A binder for this site on a bacterial ABC transporter domain-containing protein faced two kinds of chemistry at once. The target's helices presented leucine and methionine side chains interspersed with charged groups, while a neighbouring β-strand presented backbone amides and carbonyls, which need hydrogen-bond partners once water is displaced.

The target sequence was: MKSIVVKNLSKYFRVYKKEPGIAGSLKSLFHRKHYDSKAVDNISFEIEEGELIGFIGPNGAGKTTTLKCLSGLLFPTSGEVSVLGHKPFERKKEFLKQISLVMGQKNQLWWDLPPMESFLLNKEIYQVNDDTFKKTLDELVSLLEVEEVLNIQVRNLSLGQRMKCELIASLLHRPKVLFLEVISKLSSV

The starting design, a minibinder of 67 residues, was: MSVEDEIAFIITQIIYLLSRRAGLSAEEARERAEKVQERLEEAAESEDGSLFRINLATGDIEFLDDQ

Structure prediction before any mutation:
């Protein structure tokens, strides 16, 4: 069974060039030149149910743009995207409750508060009922062995403890699809 | 700790979690996560980048080199 179906997906961005030599003229505002940068150019693929998709590599590759289209953060220029039977860019609550996106350098945890406060906020944002929230939290905390740090301010956690709590925060609403974006600085070492 | 190390740690924790849910012991899940981390570090050295997918039932990882 397919959880993700992509047909002829394209996404491009209009890039405007700077035009020299026309300082202080209103006319220069009407003579901007541009070209289309095709970040994704007509790709098609399918992902089976029960799979997670991620990217590792340099920033700016078309695969990052593809992940954003799949998670509903970007609207495709053309083509069709279906995730769990939804069009992601419509960003319906039913769809958003079933997915999670974990991106490098994006933190869900509030630095000056314990992780539990951020978990409780996510519970409200995703409208997770009390029983499901408690069961999911208890399981994740036990499996990742972070019971002792839930009430310690995030800024005082080790990197490993913080990363485990970031993962818990991304899973508390029990998503069916998890998107991971791993951006490396560059290339061959 | 580099950004690549932080993200690799997150992925290895996901693999650990999936392995424990699949019934593996803590030691077995840890060993599996360590092997995945080694493969992720190798893939991170790639100039072209790689898409990968993880089977949520098994924790198996596959790098999608076809483009």
């Amino acid at each position: 069974m397919k959880s993700i179906v992509v047909k002829n997906l394209s996404k491009y961005f209009r890039v405007y060039k700077k035009e020299p030599g026309i300082a202080g003229s209103l006319k220069s505002l009407f003579h901007r030149k541009h070209y289309d940068s095709k970040a994704v150019d007509n790709i098609s693929f399918e992902i089976e149910e029960g799979e997670l998709i991620g990217f590792i590599g340099p920033n700016g590759a078309g695969k990052t743009t593809t992940l954003k289209c799949l998670s509903g953060l970007l609207f495709p220029t053309s083509g069709e995207v279906s995730v769990l039977g939804h069009k992601p860019f419509e960003r319906k609550k039913e769809f958003l409750k079933q997915i999670s996106l974990v991106m490098g350098q994006k933190n869900q945890l509030w630095w000056d508060l314990p992780p539990m406060e951020s978990f409780l906020l996510n519970k409200e944002i995703y409208q997770v009922n009390d029983d499901t929230f408690k069961k999911t939290l208890d399981e994740l905390v036990s499996l990742l062995e972070v019971e002792e740090v839930l009430n310690i301010q995030v800024r005082n956690l080790s990197l490993g403890q913080r990363m485990k709590c970031e993962l818990i925060a991304s899973l508390l609403h029990r998503p069916k699809v998890l998107f991971l974006e791993v951006i490396s600085k560059l290339s061959s070492v | 700790m580099s950004v690549e190390d932080e993200i690799a740690f997150i992925i290895t924790q996901i693999i650990y979690l999936l392995s424990r849910r699949a019934g593996l012991s803590a030691e077995e899940a840890r060993e599996r996560a360590e092997k995945v981390q080694e493969r992720l570090e190798e893939a991170a050295e790639s100039e072209d980048g790689s898409l990968f997918r993880i089977n949520l039932a098994t924790g198996d990882i596959e790098f999608l080199d076809d483009q």

In the starting complex, the binder's first helix lay against the target's helical surface, and its first strand paired with the target's backbone at Leu52, Gly54 and Ile56. All structures and changes in binding described here were computed by a model, and none was measured. Each mutant was made from the best design then available, termed the parent, and compared with it.

The first substitution, R53N, replaced an arginine in the binder's strand that formed a salt bridge with target Glu51. The predicted result was a large improvement in binding, and the mutant became the parent. Asn53 rested against target Ile47 and Ile53. Elsewhere, binder Gln67 reached target Ile43, while binder Leu56 lost its backbone hydrogen bond and packing with target Gly50. A short, neutral side chain probably fitted beside the two isoleucines better than a long, charged one.

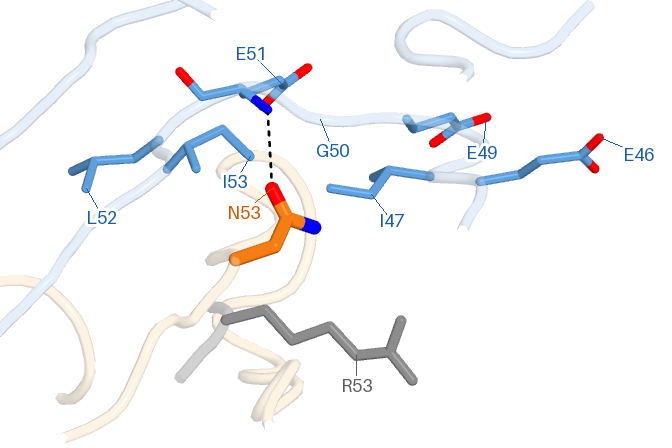
The R53N substitution, with the old side chain in gray, the new one in orange, and target residues including Ile47, Glu51 and Ile53 in blue. Each close-up shows one of several predicted models, with close polar atoms joined by dashes; a bond that most other predictions lack is treated as absent in the text.

E6R reversed a charge early in the binder's first helix, where the glutamate lay against target Leu159 and Gly160. By the model's reckoning, this mutant bound about as well as the parent, which was retained. Arg6 touched target Leu159 and Met163, binder Leu17 gained target Leu171, and binder Asp65 formed a salt bridge with target Lys63, although the contact with target Ile43 disappeared. Either side chain could presumably offer its methylene groups to this nonpolar patch, whatever the charge at its tip.

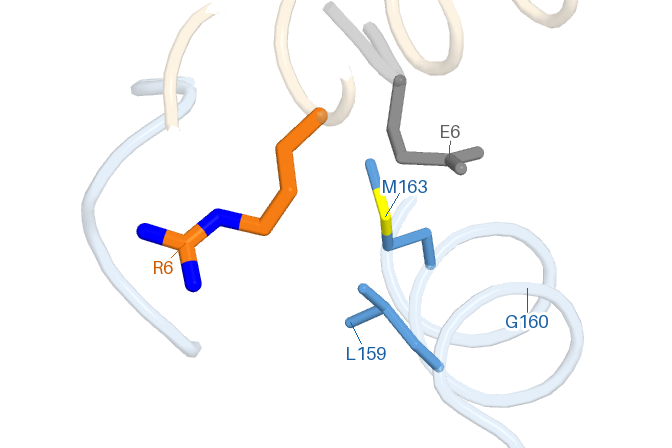
The E6R substitution beside target Leu159, Gly160 and Met163.

In the binder's strand, F52L altered a phenylalanine that shared a backbone hydrogen bond with target Gly54 and covered both that glycine and target Phe55. The computed verdict was a large loss, and the substitution was discarded. The model could not place the mutant on the target with confidence, so no new contacts could be assigned. One plausible explanation is that glycine leaves an open space on the face of a sheet, which a broad aromatic ring covers better than leucine does.

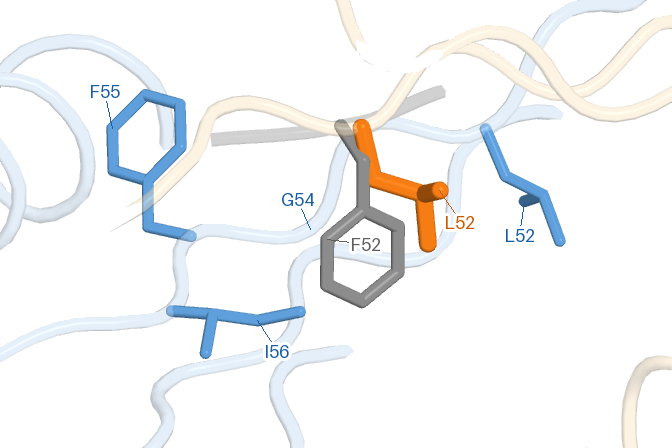
The F52L substitution with target Leu52, Gly54, Phe55 and Ile56.

L17I moved the branch point of a side chain in the binder's first helix, where the leucine contacted target Leu143. This substitution was predicted to make the design bind better, and it joined R53N in the parent. Ile17 sat among target Leu140, Leu144, Leu167 and Leu171. New contacts also appeared from binder Gln13, Tyr16 and Leu40 to target Leu144, Leu143 and Ile56, respectively. Because leucine and isoleucine are isomers, the gain most likely reflected shape, with the β-branched residue seating the helix more snugly in the leucine cluster.

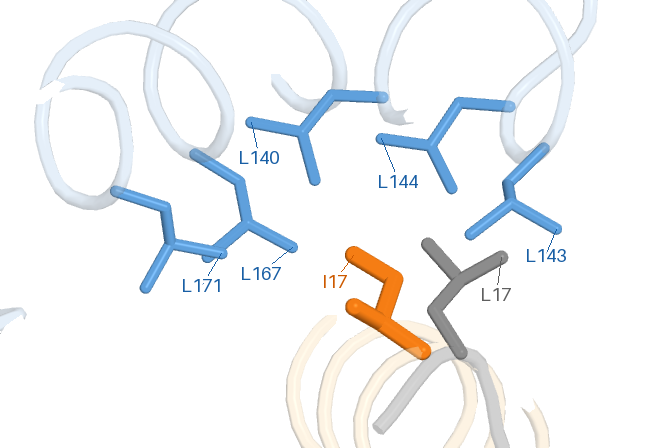
The L17I substitution, with the old binder laid onto the new pose, among target Leu140, Leu143, Leu144, Leu167 and Leu171.

One turn earlier in that helix, Q13D placed an acid where glutamine had touched target Leu144. Judged against the parent, the modelled effect on binding was roughly neutral, and glutamine was kept. Asp13 preserved that contact and added a salt bridge with target Lys164, while binder Ile11 met target Leu180. The ion pair may have done little more than repay the cost of stripping water from the carboxylate.

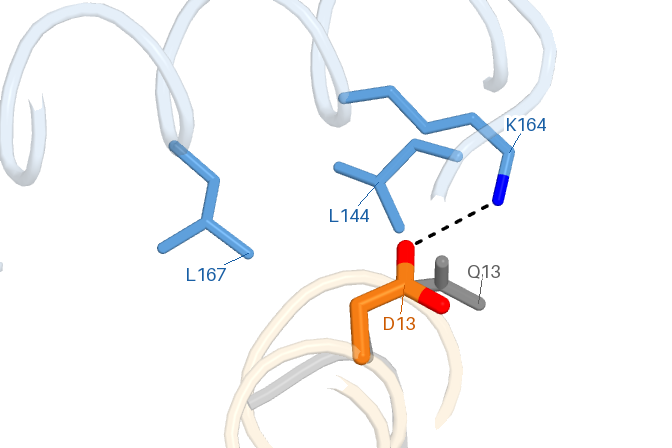
The Q13D substitution near target Leu144, Lys164 and Leu167.

N53R returned arginine to the binder's strand, replacing the asparagine that lay against target Ile47 and Ile53. The prediction was a worse binder, so the parent stood. Arg53 still touched target Ile53 and hydrogen-bonded to the backbone of target Glu46, but no longer packed against target Ile47. The binder's helix gained contacts with target Gln105, Leu180 and Ser184, whereas binder Ile17, Leu18 and Leu51 parted from target Leu167, Leu52 and Thr66, respectively. Accommodating the arginine seemed to disturb packing well beyond its own position.

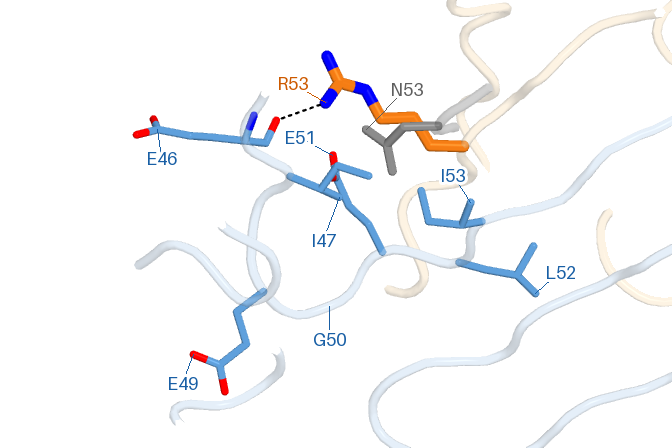
The N53R substitution with target residues including Glu46, Ile47 and Ile53.

The adjacent substitution, I54P, changed a binder residue that packed against target Leu52 and shared a backbone hydrogen bond with it. Had the binder taken on this proline, the expected result would have been a large loss of binding, and it was not adopted. Pro54 made no stable contact with the target, and the binder shifted. The start of its helix met target Gly104, Gln105 and Ile183, while contacts farther along with target Met163, Leu143 and Leu167 were lost. Proline lacks an amide hydrogen and constrains the backbone, so it probably broke the strand pairing that held the binder in register.

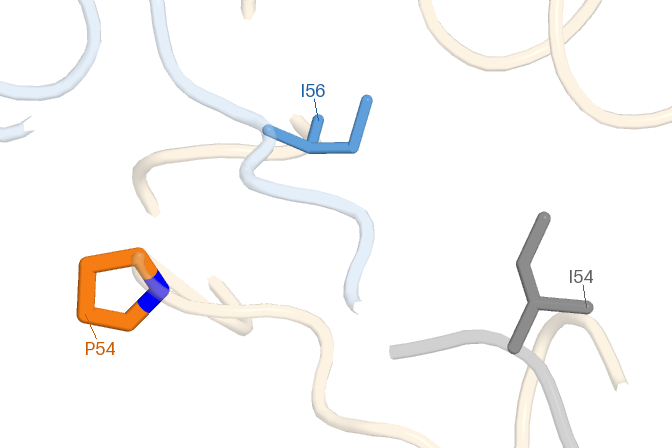
The I54P substitution, with the old binder laid onto the new pose and target Ile56 drawn.

At the other end of the binder's strand, S50V replaced a serine whose backbone was hydrogen-bonded to that of target Ile56. The model rated the mutant about as good a binder as the parent, and serine remained. Val50 made the same bond, which suggested that this position contributed mainly through its backbone.

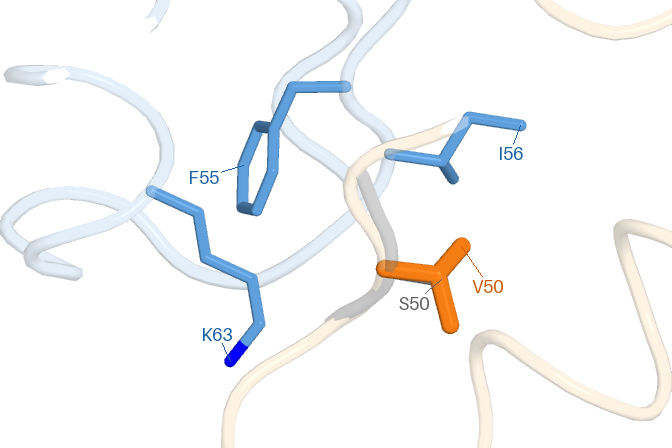
The S50V substitution beside target Phe55, Ile56 and Lys63.

I10L exchanged one isomer for another in the binder's first helix, at a residue in contact with target Met163. When the mutant was evaluated, the verdict was a predicted gain, and I10L was carried forward with R53N and L17I. Leu10 packed against target Val102 instead of the methionine. Branching farther from the backbone may have let it reach this nonpolar strand residue, and leucine's greater preference for helices could also have helped.

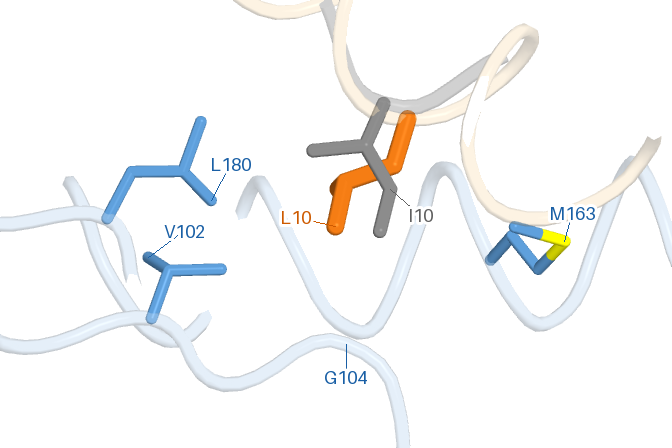
The I10L substitution among target Val102, Gly104, Met163 and Leu180.

E6Q removed the charge from binder Glu6, which in this parent lay across target Leu159 and Met163. In the model, it made the design bind much as before, and the parent was unchanged. Gln6 touched the same residues. Together with E6R, this implied that acidic, basic and neutral side chains of some length served about equally here.

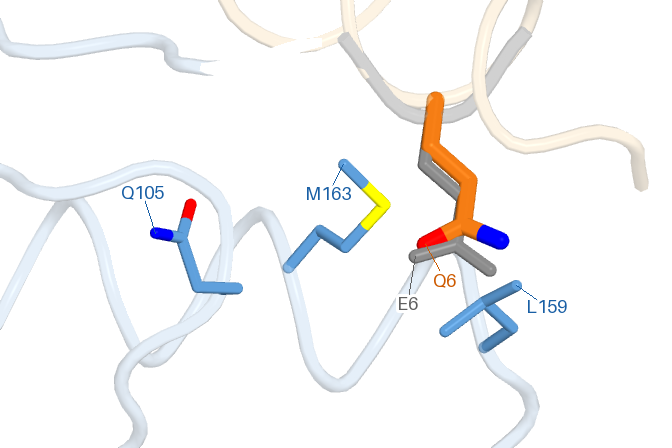
The E6Q substitution with target Gln105, Leu159 and Met163.

Q13L put a hydrocarbon side chain in place of the binder glutamine that contacted target Leu144. Its computed effect relative to the parent was essentially neutral, and it was not retained. Leu13 leaned on target Lys164, while binder Phe9 lost its contact with that lysine. Packing appeared to have been merely redistributed, and neither added charge nor added hydrophobicity had brought an advantage at this position.

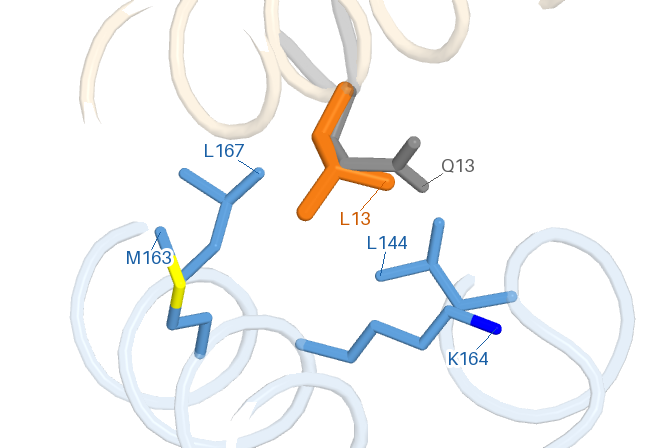
The Q13L substitution near target Leu144, Met163, Lys164 and Leu167.

L10R introduced a positive charge where binder Leu10 met target Val102. The outcome was a far worse predicted binder, and leucine was kept. Arg10 nevertheless touched target Val102 and Met163, hydrogen-bonded to the backbone of target Gly104 and formed a salt bridge with target Glu166. Binder Ile11 and Ile17 also gained target Leu180 and Leu143, respectively. These contacts did not explain the loss, but burying a guanidinium group in largely nonpolar surroundings may have cost more than the new bonds returned.

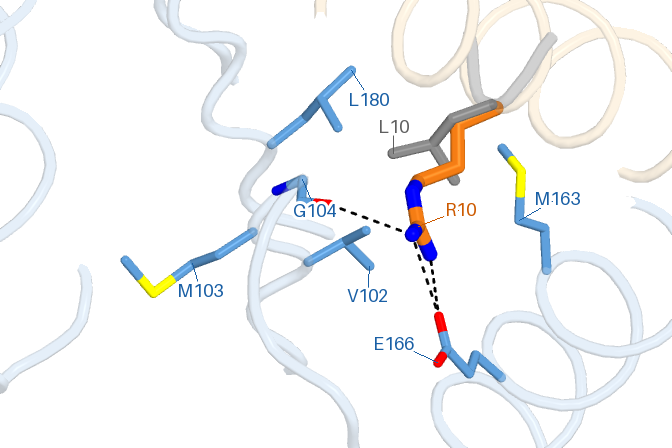
The L10R substitution with target residues including Val102, Gly104, Met163 and Glu166.

N53R was then made in the parent carrying Leu10, where binder Asn53 still contacted target Ile47 and Ile53. Adopting it would have brought a large predicted loss of binding, so asparagine stayed. Arg53 recovered its original salt bridge with target Glu51, and binder Leu56 its backbone bond with target Gly50. However, binder Leu10 moved from target Val102 to Met163, and binder Ile17 gave up target Leu167 and Leu171 for Leu143. Arginine had now fared worse than asparagine in three backgrounds, possibly because it favored a seating of the binder with poorer nonpolar packing.

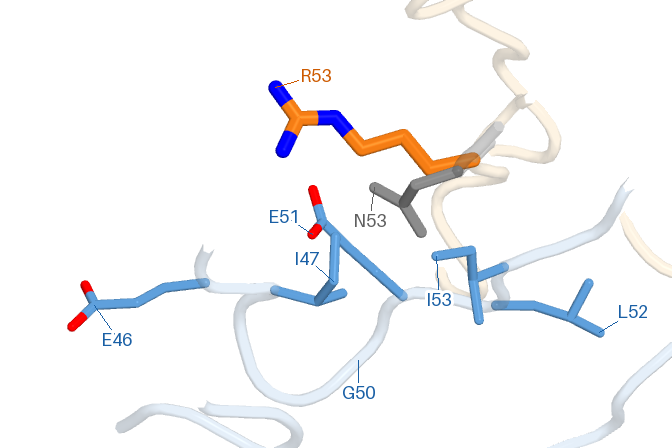
The N53R substitution with target residues including Ile47, Gly50, Glu51 and Ile53.

Near the start of the binder's first helix, V3P replaced a valine that only grazed target Gln105. As the model judged it, the mutant bound about as well as the parent, which was left in place. Pro3 had no persistent contact with the target. There was evidently little to lose here, and the first turn of a helix generally accommodates proline more readily than a paired strand does.

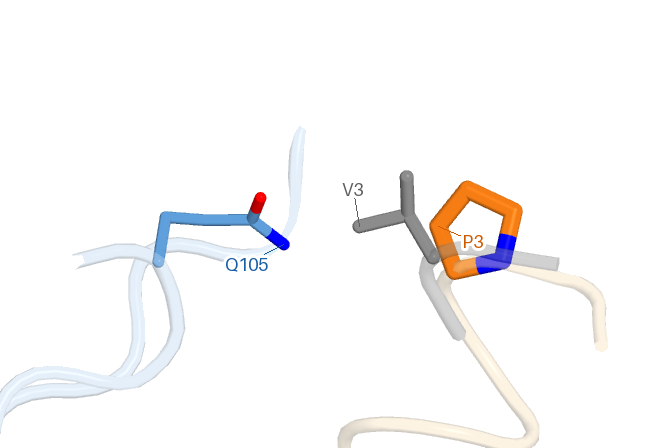
The V3P substitution near target Gln105.

F9T put a small polar residue in the same helix, where the phenylalanine spanned target Gly160, Met163 and Lys164. The model's verdict was a loss, and phenylalanine was retained. Thr9 reached only target Met163, and binder Gln13 lost its contact with target Leu144. Threonine was probably too short to cover the hollow beside the glycine or to lie along the lysine's aliphatic stem.

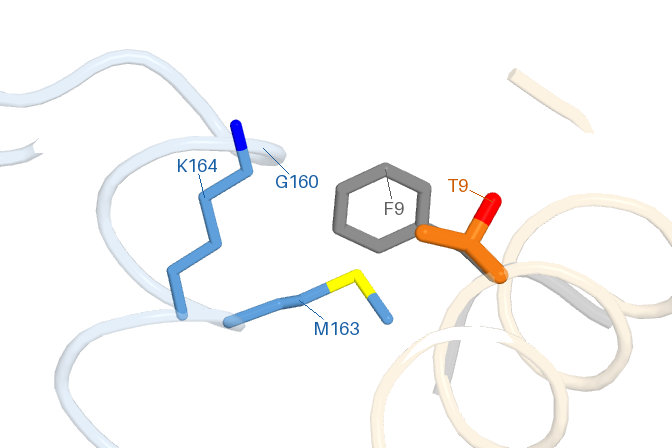
The F9T substitution beside target Gly160, Met163 and Lys164.

V3T exchanged a methyl group for a hydroxyl on binder Val3, which lay in marginal contact with target Gln105. The design was predicted to bind about the same, and the parent was kept. Thr3 formed no lasting contact, consistent with a peripheral position at which valine, proline and threonine were nearly interchangeable.

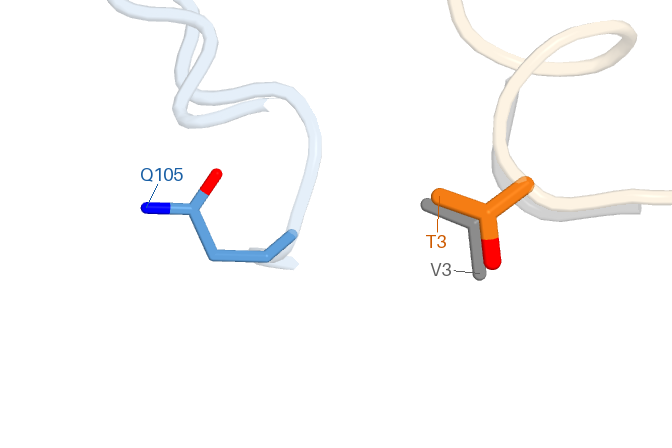
The V3T substitution near target Gln105.

The best design overall thus combined R53N, L17I and I10L. It was predicted to bind far better than the starting design, and its interface was modelled with confidence.

Its sequence was: MSVEDEIAFLITQIIYILSRRAGLSAEEARERAEKVQERLEEAAESEDGSLFNINLATGDIEFLDDQ

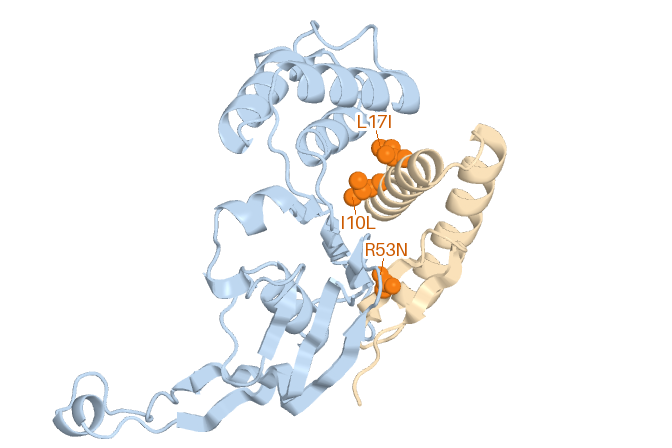
The whole final complex, with the target in pale blue, the binder in pale orange, and the side chains that differ from the start as orange spheres.

Taken together, the predictions favored a binder that paired a strand with the target's backbone and fitted a nonpolar helical face beside it. In the strand, binder positions 50, 52 and 54 supplied backbone hydrogen bonds to target Ile56, Gly54 and Leu52. The preferred side chains were an aromatic ring at 52, over the target glycine, and a compact, neutral asparagine at 53, against target Ile47 and Ile53. In the helix, the model favored phenylalanine at 9 over target Gly160, leucine at 10 against target Val102, and isoleucine at 17 within the target's leucine cluster. Binder Ile14 and Leu51 added packing, and binder Arg21 and Asp65 formed salt bridges with target Glu139 and Lys63, although none of these was varied. Binder positions 3, 6, 13 and 50 tolerated every replacement tried. The predictions argued against proline at 54, against arginine at 10 or 53 even when it found a salt bridge, and against trading either Phe9 or Phe52 for a smaller side chain.